The target is a protein tyrosine phosphatase from Lacihabitans, and the binder is a nanobody.

Target sequence: MEKLLFVCSRNKRRSLTAETIYRDNTVYDVKSCGTNTGARVKITAGLIGWADKIIFMEKRHKELASKSFGDSLAKKQIYVLNIKDVYEYLDSKLVDKLKLKMADLNLII

Starting binder sequence: EVQLVESGGGLVQAGGSLRLSCVASGITLRYSINAWYRQPPGNERDWVATIFREYTGSADSVKGRFTVSRDNAKNTLYLQMNSLEPEDTATYYCWDLNNAIWGQGTLVTVSS

Modelled complex:
């Protein structure tokens, strides 16, 4: 199964919502993490190494991860969804936006 | 025909409780992503709570007071509303994301 890593700042809203709604997908294995100190699950070299594709909610998350893990990230397929931090966990507007953005990238059916 | 039908709205005093129901027909809610929204008088429709499988989320303004749930055998979505405040006055709508379908709404009026 292809392995997807969703990344936002705190891993409490955007990336966690993505992990939740795509959990138990038969095509993909999914995990999520955050770039900030105090994130629910902080991004690590191990998580990057596990992933086939890394999906950032914003460009700034990619830039922050690159400062610590640039060499690890250089070998990965990287995507940026451009979803702002304005939604609560499982907000149905966030769910709808995630599904639209992922479909536009042909990542999840 | 695909429908969502809300019920359980009414007039209640501040501090009171209501349970809203949303019965689905023509679709199966079991693995769908379902939500409650509300539209206060003169305002836009606001997200209240979502349920997907065993996972739930709710707006900060209702957290701890409102609980979303679903009975898959009855194909029914619920919203348990406790400690109601006048600011909770709104028409409440259920939403099924998978089919992009709204109910017609049920009015909740909370008097002070």
């Amino acid at each position: 199964m292809e392995k997807l890593l969703f990344v936002c700042s705190r891993n409490k809203r955007r990336s966690l919502t993505a992990e939740t709604i795509y959990r138990d997908n038969t095509v993909y294995d999914v995990k999520s993490c955050g770039t900030n100190t105090g994130a629910r699950v902080k991004i690590t070299a191990g998580l990057i190494g596990w992933a086939d594709k890394i999906i950032f909610m914003e460009k700034r998350h990619k830039e922050l991860a690159s400062k610590s893990f640039g060499d690890s990230l250089a070998k990965k397929q990287i995507y940026v969804l451009n979803i702002k931090d304005v939604y609560e966990y499982l907000d149905s507007k966030l769910v709808d936006k995630l599904k639209l953005k992922m479909a536009d990238l042909n990542l999840i059916i | 025909e695909v429908q969502l039908v809300e019920s359980g709205g009414g007039l209640v005093q501040a501090g009171g409780s209501l349970r809203l129901s949303c019965v689905a027909s023509g679709i199966t809610l079991r693995y769908s992503i379902n939500a409650w929204y509300r539209q206060p008088p003169g305002n836009e429709r606001d997200w209240v709570a979502t349920i997907f499988r065993e996972y739930t989320g709710s707006a900060d303004s209702v957290k701890g007071r409102f609980t979303v749930s679903r009975d898959n055998a009855k194909n029914t979505l619920y919203l348990q509303m406790n400690s109601l405040e006048p600011e909770d006055t709104a028409t409440y709508y259920c939403w099924d994301l998978n089919n992009a379908i709204w109910g017609q709404g049920t009015l909740v009026t909370v008097s002070s």

Every structure and every outcome below is computed; nothing here has been measured at the bench. Residues are numbered sequentially along each chain.

## Trial 1: S58Y

The swap is in the binder's CDR2. Introduced into this binder, S58Y is predicted to be an improvement for binding, and it becomes the current lead. The contacts don't account for this: Ser58 only grazes Glu88 and Tyr89 of the target, and Tyr58 does the same. At most, we can infer that a larger, aromatic side chain suits this edge of the interface.

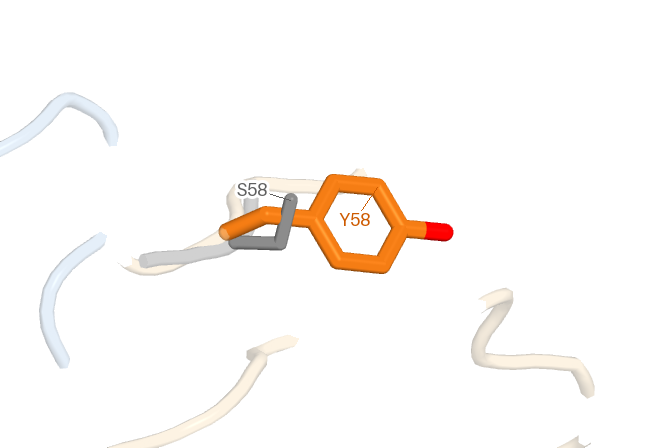
S58Y in close-up, with the old side chain gray, the new one orange and any target residues blue; no target residue is close enough to be drawn. Dashes in these pictures mark polar contacts in a single prediction; the discussion ignores those that don't recur across predictions.

## Trial 2: A35S

This swap is in CDR1, on top of Tyr58. A35S is a predicted gain for binding, and the current lead now carries both swaps. Ala35 lies at the margin of contact with the target's Ser92, and Ser35 stays there. What changes is nearby: the binder's Trp47 now packs against Ser92 as well. A small polar side chain probably suits a polar neighbor like Ser92 better than alanine's methyl group does.

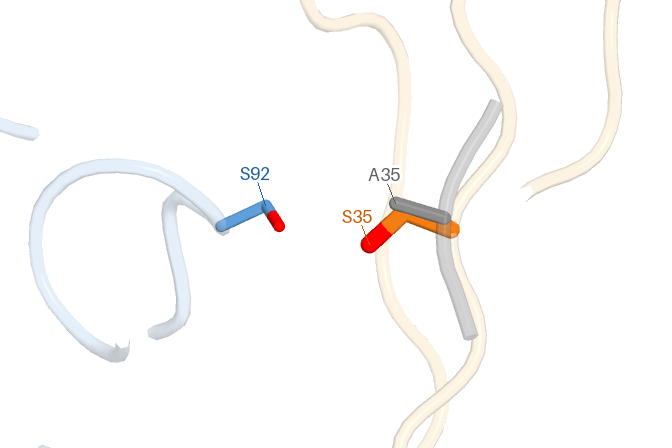
A35S in close-up, with Ser92 of the target.

## Trial 3: A100L

This swap is in CDR3. Binding affinity following A100L turns out lower in the prediction, so the current lead stays as it was. Neither Ala100 nor Leu100 holds a steady contact with the target, so the contacts offer no explanation. Perhaps the added greasy bulk simply finds no partner on the target.

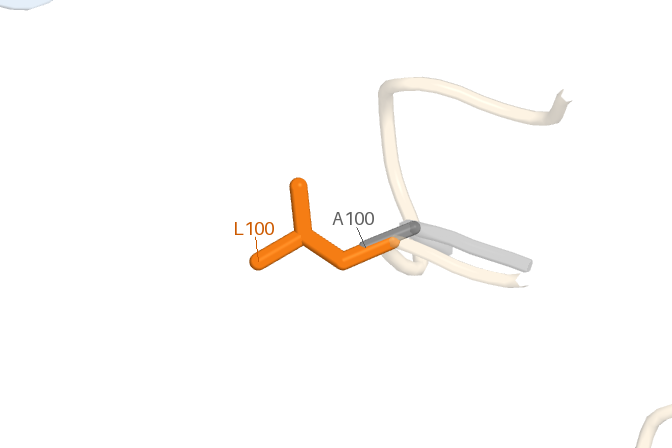
A100L in close-up; no target residue is close enough to be drawn.

## Trial 4: F52Q

Position 52 is in CDR2. Our calculations indicate that F52Q strongly disfavors complex formation with the target, and the current lead stands. Phe52 packs against Thr20 and Ile21 on a target helix. With Gln52, the model no longer settles on a reliable placement. Glutamine is polar and has no ring, so it is likely a poor replacement for phenylalanine beside Ile21.

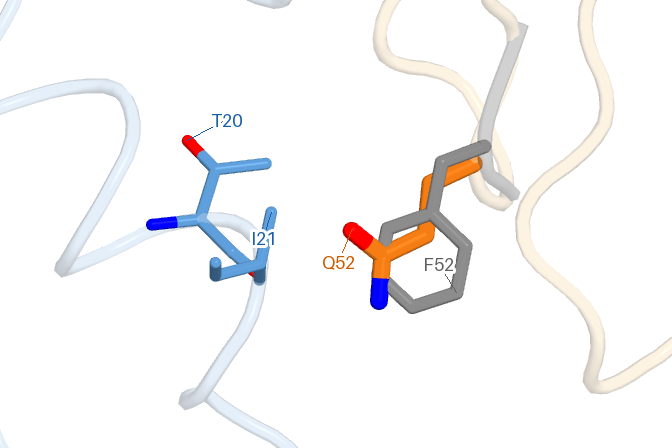
F52Q in close-up, with Thr20 and Ile21 of the target.

## Trial 5: L97A

Now to CDR3, position 97. Flag on L97A: possible no-op for affinity, as far as the model can tell; the current lead is kept. Leu97 packs against Val95, Asp96 and Lys99 of the target, while Ala97 only brushes Lys99. Losing that much contact at almost no predicted cost suggests that leucine's packing contributes little here.

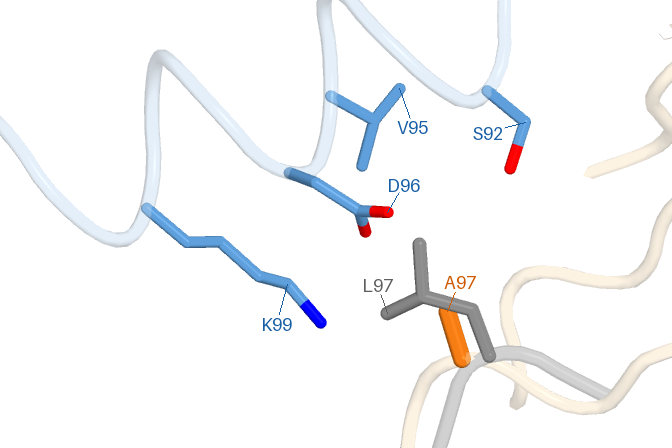
L97A in close-up, with Ser92, Val95, Asp96 and Lys99 of the target.

## Trial 6: T50I and Y55E

Both swaps are in CDR2. With T50I and Y55E together, the binder is predicted to bind the target much less tightly, and the current lead stays. Thr50 hydrogen-bonds through its side chain to the backbone of the target's Leu90 and packs on that residue; Tyr55 packs on Thr20. The double variant has no dependable modelled pose. Isoleucine cannot make Thr50's hydrogen bond, which may matter, but the two swaps came together and the blame can't be divided.

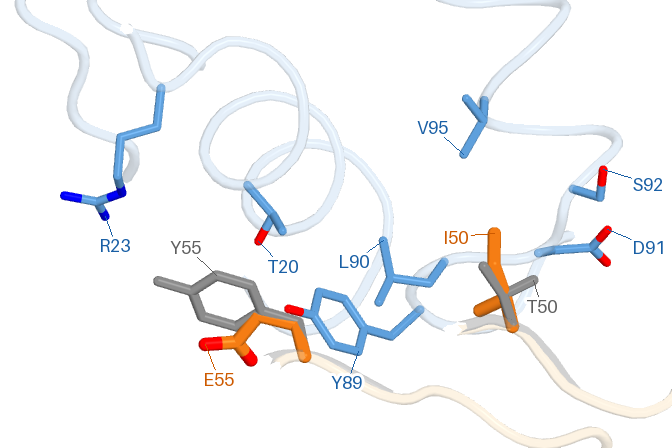
T50I and Y55E laid onto the earlier design's pose, with Thr20, Arg23, Tyr89, Leu90, Asp91, Ser92 and Val95 of the target.

## Trial 7: T50Y

Here position 50 changes alone. Introduced into this binder, T50Y is predicted to be a severe setback for binding, and the current lead is unchanged. Thr50's hydrogen bond and packing at Leu90 have no trustworthy counterpart in the new model. Tyrosine keeps a hydroxyl group but is far larger than threonine, so size is the likelier problem.

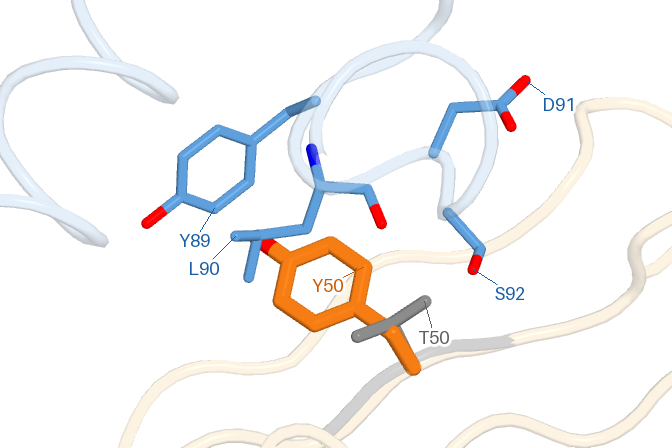
T50Y laid onto the earlier design's pose, with Tyr89, Leu90, Asp91 and Ser92 of the target.

## Trial 8: L97K

Back to CDR3. L97K is a large predicted loss for binding, and the current lead holds. Leu97's packing on Val95, Asp96 and Lys99 gives way to a model with no convincing placement. Asp96 might have welcomed a positive charge, but Lys99 of the target is also positive, and repulsion from it is a plausible reason for the loss.

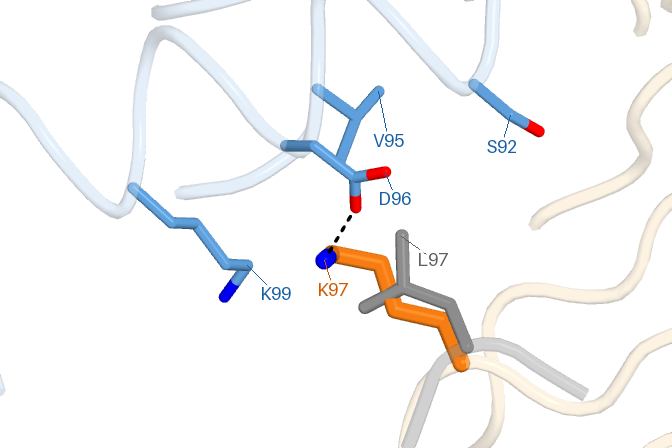
L97K in close-up, with Ser92, Val95, Asp96 and Lys99 of the target.

## Trial 9: T50V and Y58F

Both swaps are in CDR2, and each removes a hydroxyl group. Binding affinity following T50V and Y58F turns out much lower in the prediction; the current lead stays. The complex is not modelled reliably. Valine is close to threonine in size but cannot hydrogen-bond to Leu90's backbone, a likely handicap. Tyr58 only skims Glu88 and Tyr89, yet its share in the loss can't be ruled out.

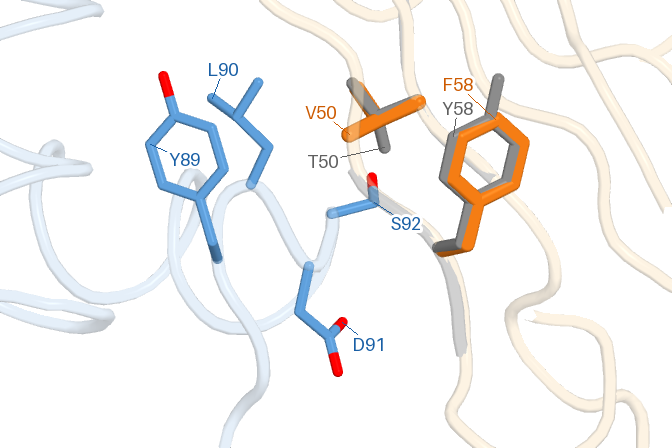
T50V and Y58F laid onto the earlier design's pose, with Tyr89, Leu90, Asp91 and Ser92 of the target.

## Trial 10: F52M and Y55R

Two CDR2 swaps again. Our calculations indicate that F52M with Y55R strongly disfavors complex formation with the target, and the current lead remains. Phe52's packing on Thr20 and Ile21 and Tyr55's packing on Thr20 are both replaced by an uncertain pose. Arginine would bring a positive charge close to the target's Arg23, which may hurt, but this pair alone cannot say which swap matters more.

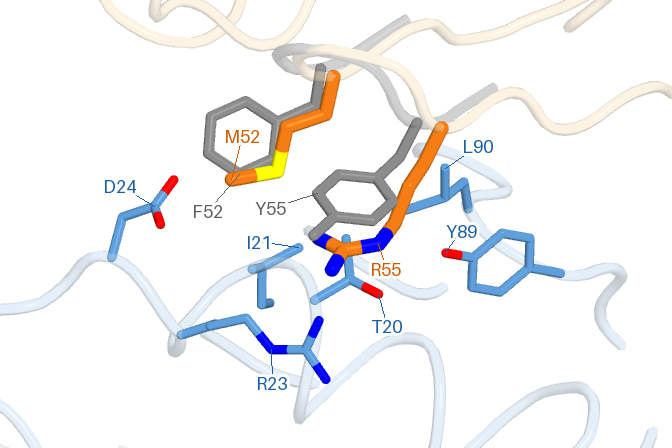
F52M and Y55R in close-up, with Thr20, Ile21, Arg23, Asp24, Tyr89 and Leu90 of the target.

## Trial 11: F52Y and L97W

One swap is in CDR2, the other in CDR3. Flag on F52Y with L97W: possible large affinity loss, by prediction. The current lead stands. Neither new side chain is placed with any certainty. Tyrosine keeps the ring at 52 but adds a polar hydroxyl, and tryptophan is much bulkier than leucine at 97. Either could be at fault.

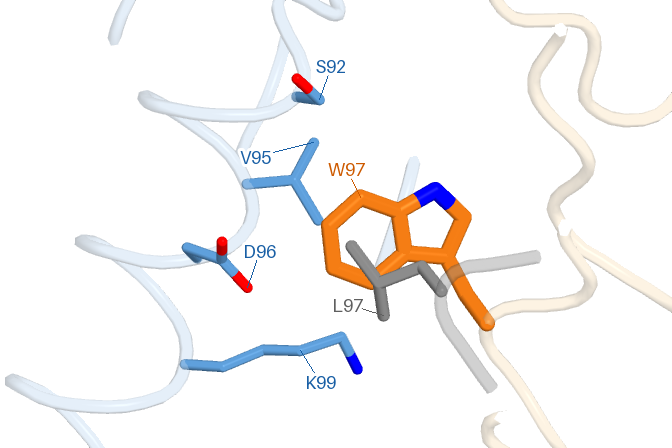
L97W in close-up, with Ser92, Val95, Asp96 and Lys99 of the target.

## Trial 12: F52M

This is position 52 by itself. With F52M, the binder is predicted to bind the target much less tightly, and the current lead is kept. The contacts don't explain why: Met52 still packs on Thr20 and Ile21, and the binder's Asp60 even gains packing on Glu88. Methionine is greasy but not aromatic, so the ring itself may be what counts.

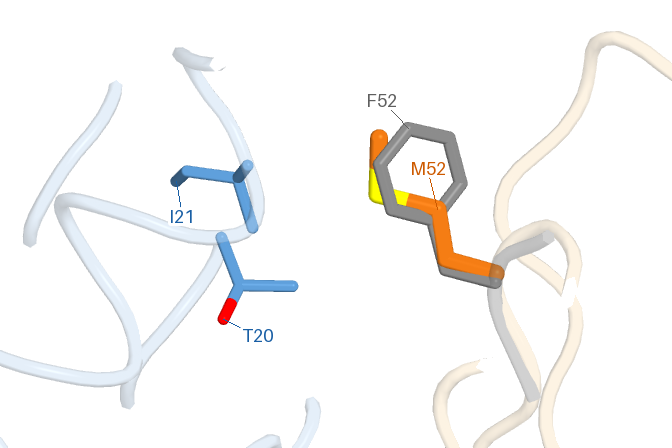
F52M in close-up, with Thr20 and Ile21 of the target.

## Trial 13: L97Q

CDR3 once more. Introduced into this binder, L97Q is predicted to be a neutral change for binding, and the current lead stays. Gln97 gives up leucine's packing on Asp96 and Lys99 but keeps Val95, adds packing on Ser92, and hydrogen-bonds to Asp96 and to Ser92's backbone. Taken with the alanine result, this suggests that extra contacts at 97 don't automatically bring extra affinity.

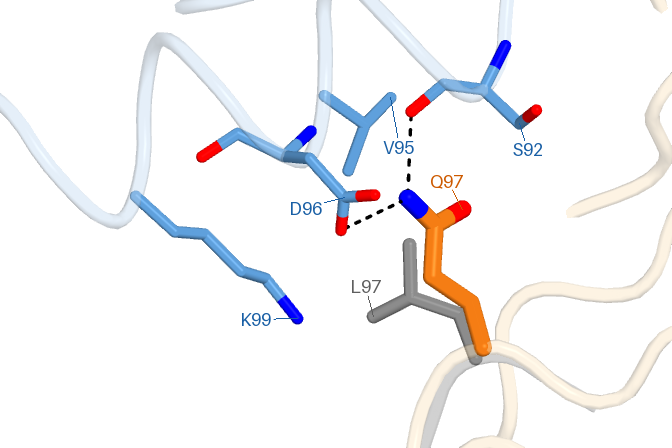
L97Q in close-up, with Ser92, Val95, Asp96 and Lys99 of the target.

## Trial 14: S35L and Y58M

These swaps sit in CDR1 and CDR2. S35L with Y58M is a large predicted loss for binding, and the current lead holds. Ser35 lies at the margin of Ser92, Tyr58 at that of Glu88 and Tyr89; the variant has no firm modelled pose. A bulky, greasy leucine is probably a poor match for polar Ser92, though the methionine may contribute too.

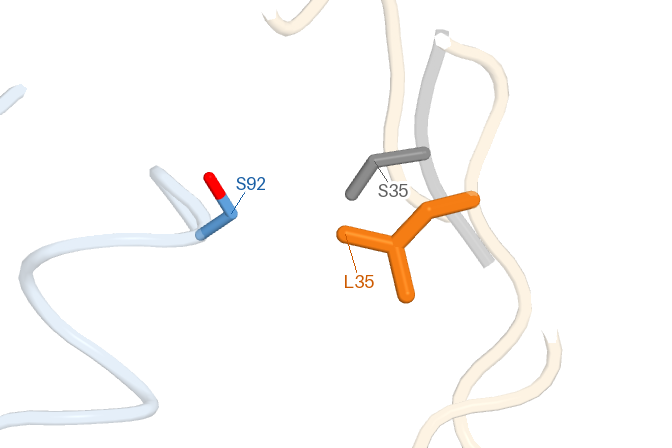
S35L in close-up, with Ser92 of the target.

## Trial 15: Y55Q and Y58W

Both are in CDR2. Binding affinity following Y55Q and Y58W turns out much lower in the prediction, so the current lead remains. Tyr55's packing on Thr20 is not reliably replaced. Glutamine has no aromatic ring to offer there, a possible reason, but Trp58 arrived at the same time.

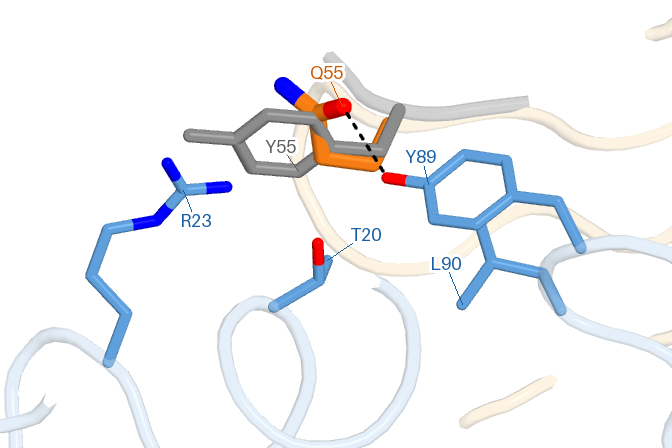
Y55Q in close-up, with Thr20, Arg23, Tyr89 and Leu90 of the target.

## Trial 16: L97S and A100L

Both swaps are in CDR3. Our calculations indicate that L97S with A100L favors complex formation with the target, and the pair joins the current lead. Ser97 trades leucine's packing for a hydrogen bond to Asp96, and its backbone forms another to Lys99. Leu100 still has no steady target contact. A small polar side chain plausibly suits these charged neighbors. A100L alone was predicted to weaken binding, yet L97S was never tried alone, so the gain belongs to the pair.

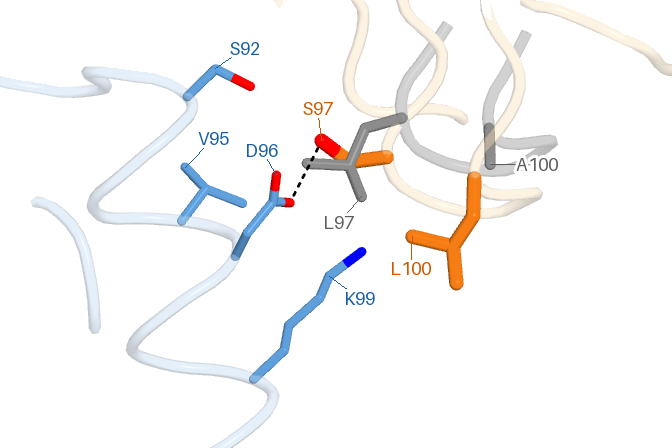
L97S and A100L in close-up, with Ser92, Val95, Asp96 and Lys99 of the target.

## The overall best

The best design carries S58Y, A35S, L97S and A100L, and is predicted to bind far better than the starting binder.

Final binder sequence: EVQLVESGGGLVQAGGSLRLSCVASGITLRYSINSWYRQPPGNERDWVATIFREYTGYADSVKGRFTVSRDNAKNTLYLQMNSLEPEDTATYYCWDSNNLIWGQGTLVTVSS

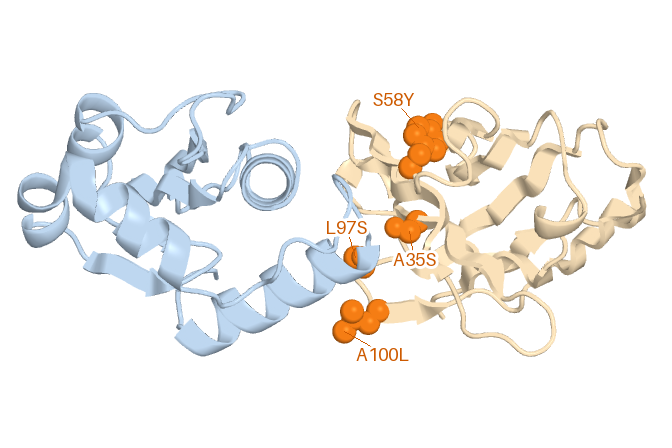
The whole final complex, with the target pale blue, the binder pale orange, and the side chains that differ from the start as orange spheres.

## What this target wants from a binder

The predictions favor leaving two CDR2 positions alone. Position 50 wants a small side chain that can hydrogen-bond to Leu90's backbone: tyrosine fails alone, and isoleucine and valine fail in pairs. Position 52 wants phenylalanine against Thr20 and Ile21; glutamine and methionine fail alone, and tyrosine fails alongside L97W.

Tyr55, which packs on Thr20 and Arg23 and hydrogen-bonds to Arg23 in the final model, also looks worth keeping, but glutamate, arginine and glutamine were tried there only with other swaps. At 58, tyrosine is favored over serine; the evidence against phenylalanine, methionine and tryptophan is equally entangled.

Around Ser92, polar partners fit. Ser35, Tyr37 and Trp95 all hydrogen-bond to it in the final model, and Trp47 packs on it. Leucine at 35 is best avoided, with the caveat that it was tested only in a pair.

Position 97 is tolerant: alanine and glutamine are neutral, and serine works alongside Leu100. Lysine is the clear one to avoid, and tryptophan is doubtful. Leu100 is favored only in company with Ser97.

Charge matters at the rim. Arg53 pairs with Asp24 and Lys63 with Glu88, so both look worth keeping, though neither was varied. The binder's Asp60 sits near Glu88, a like charge that no trial addressed.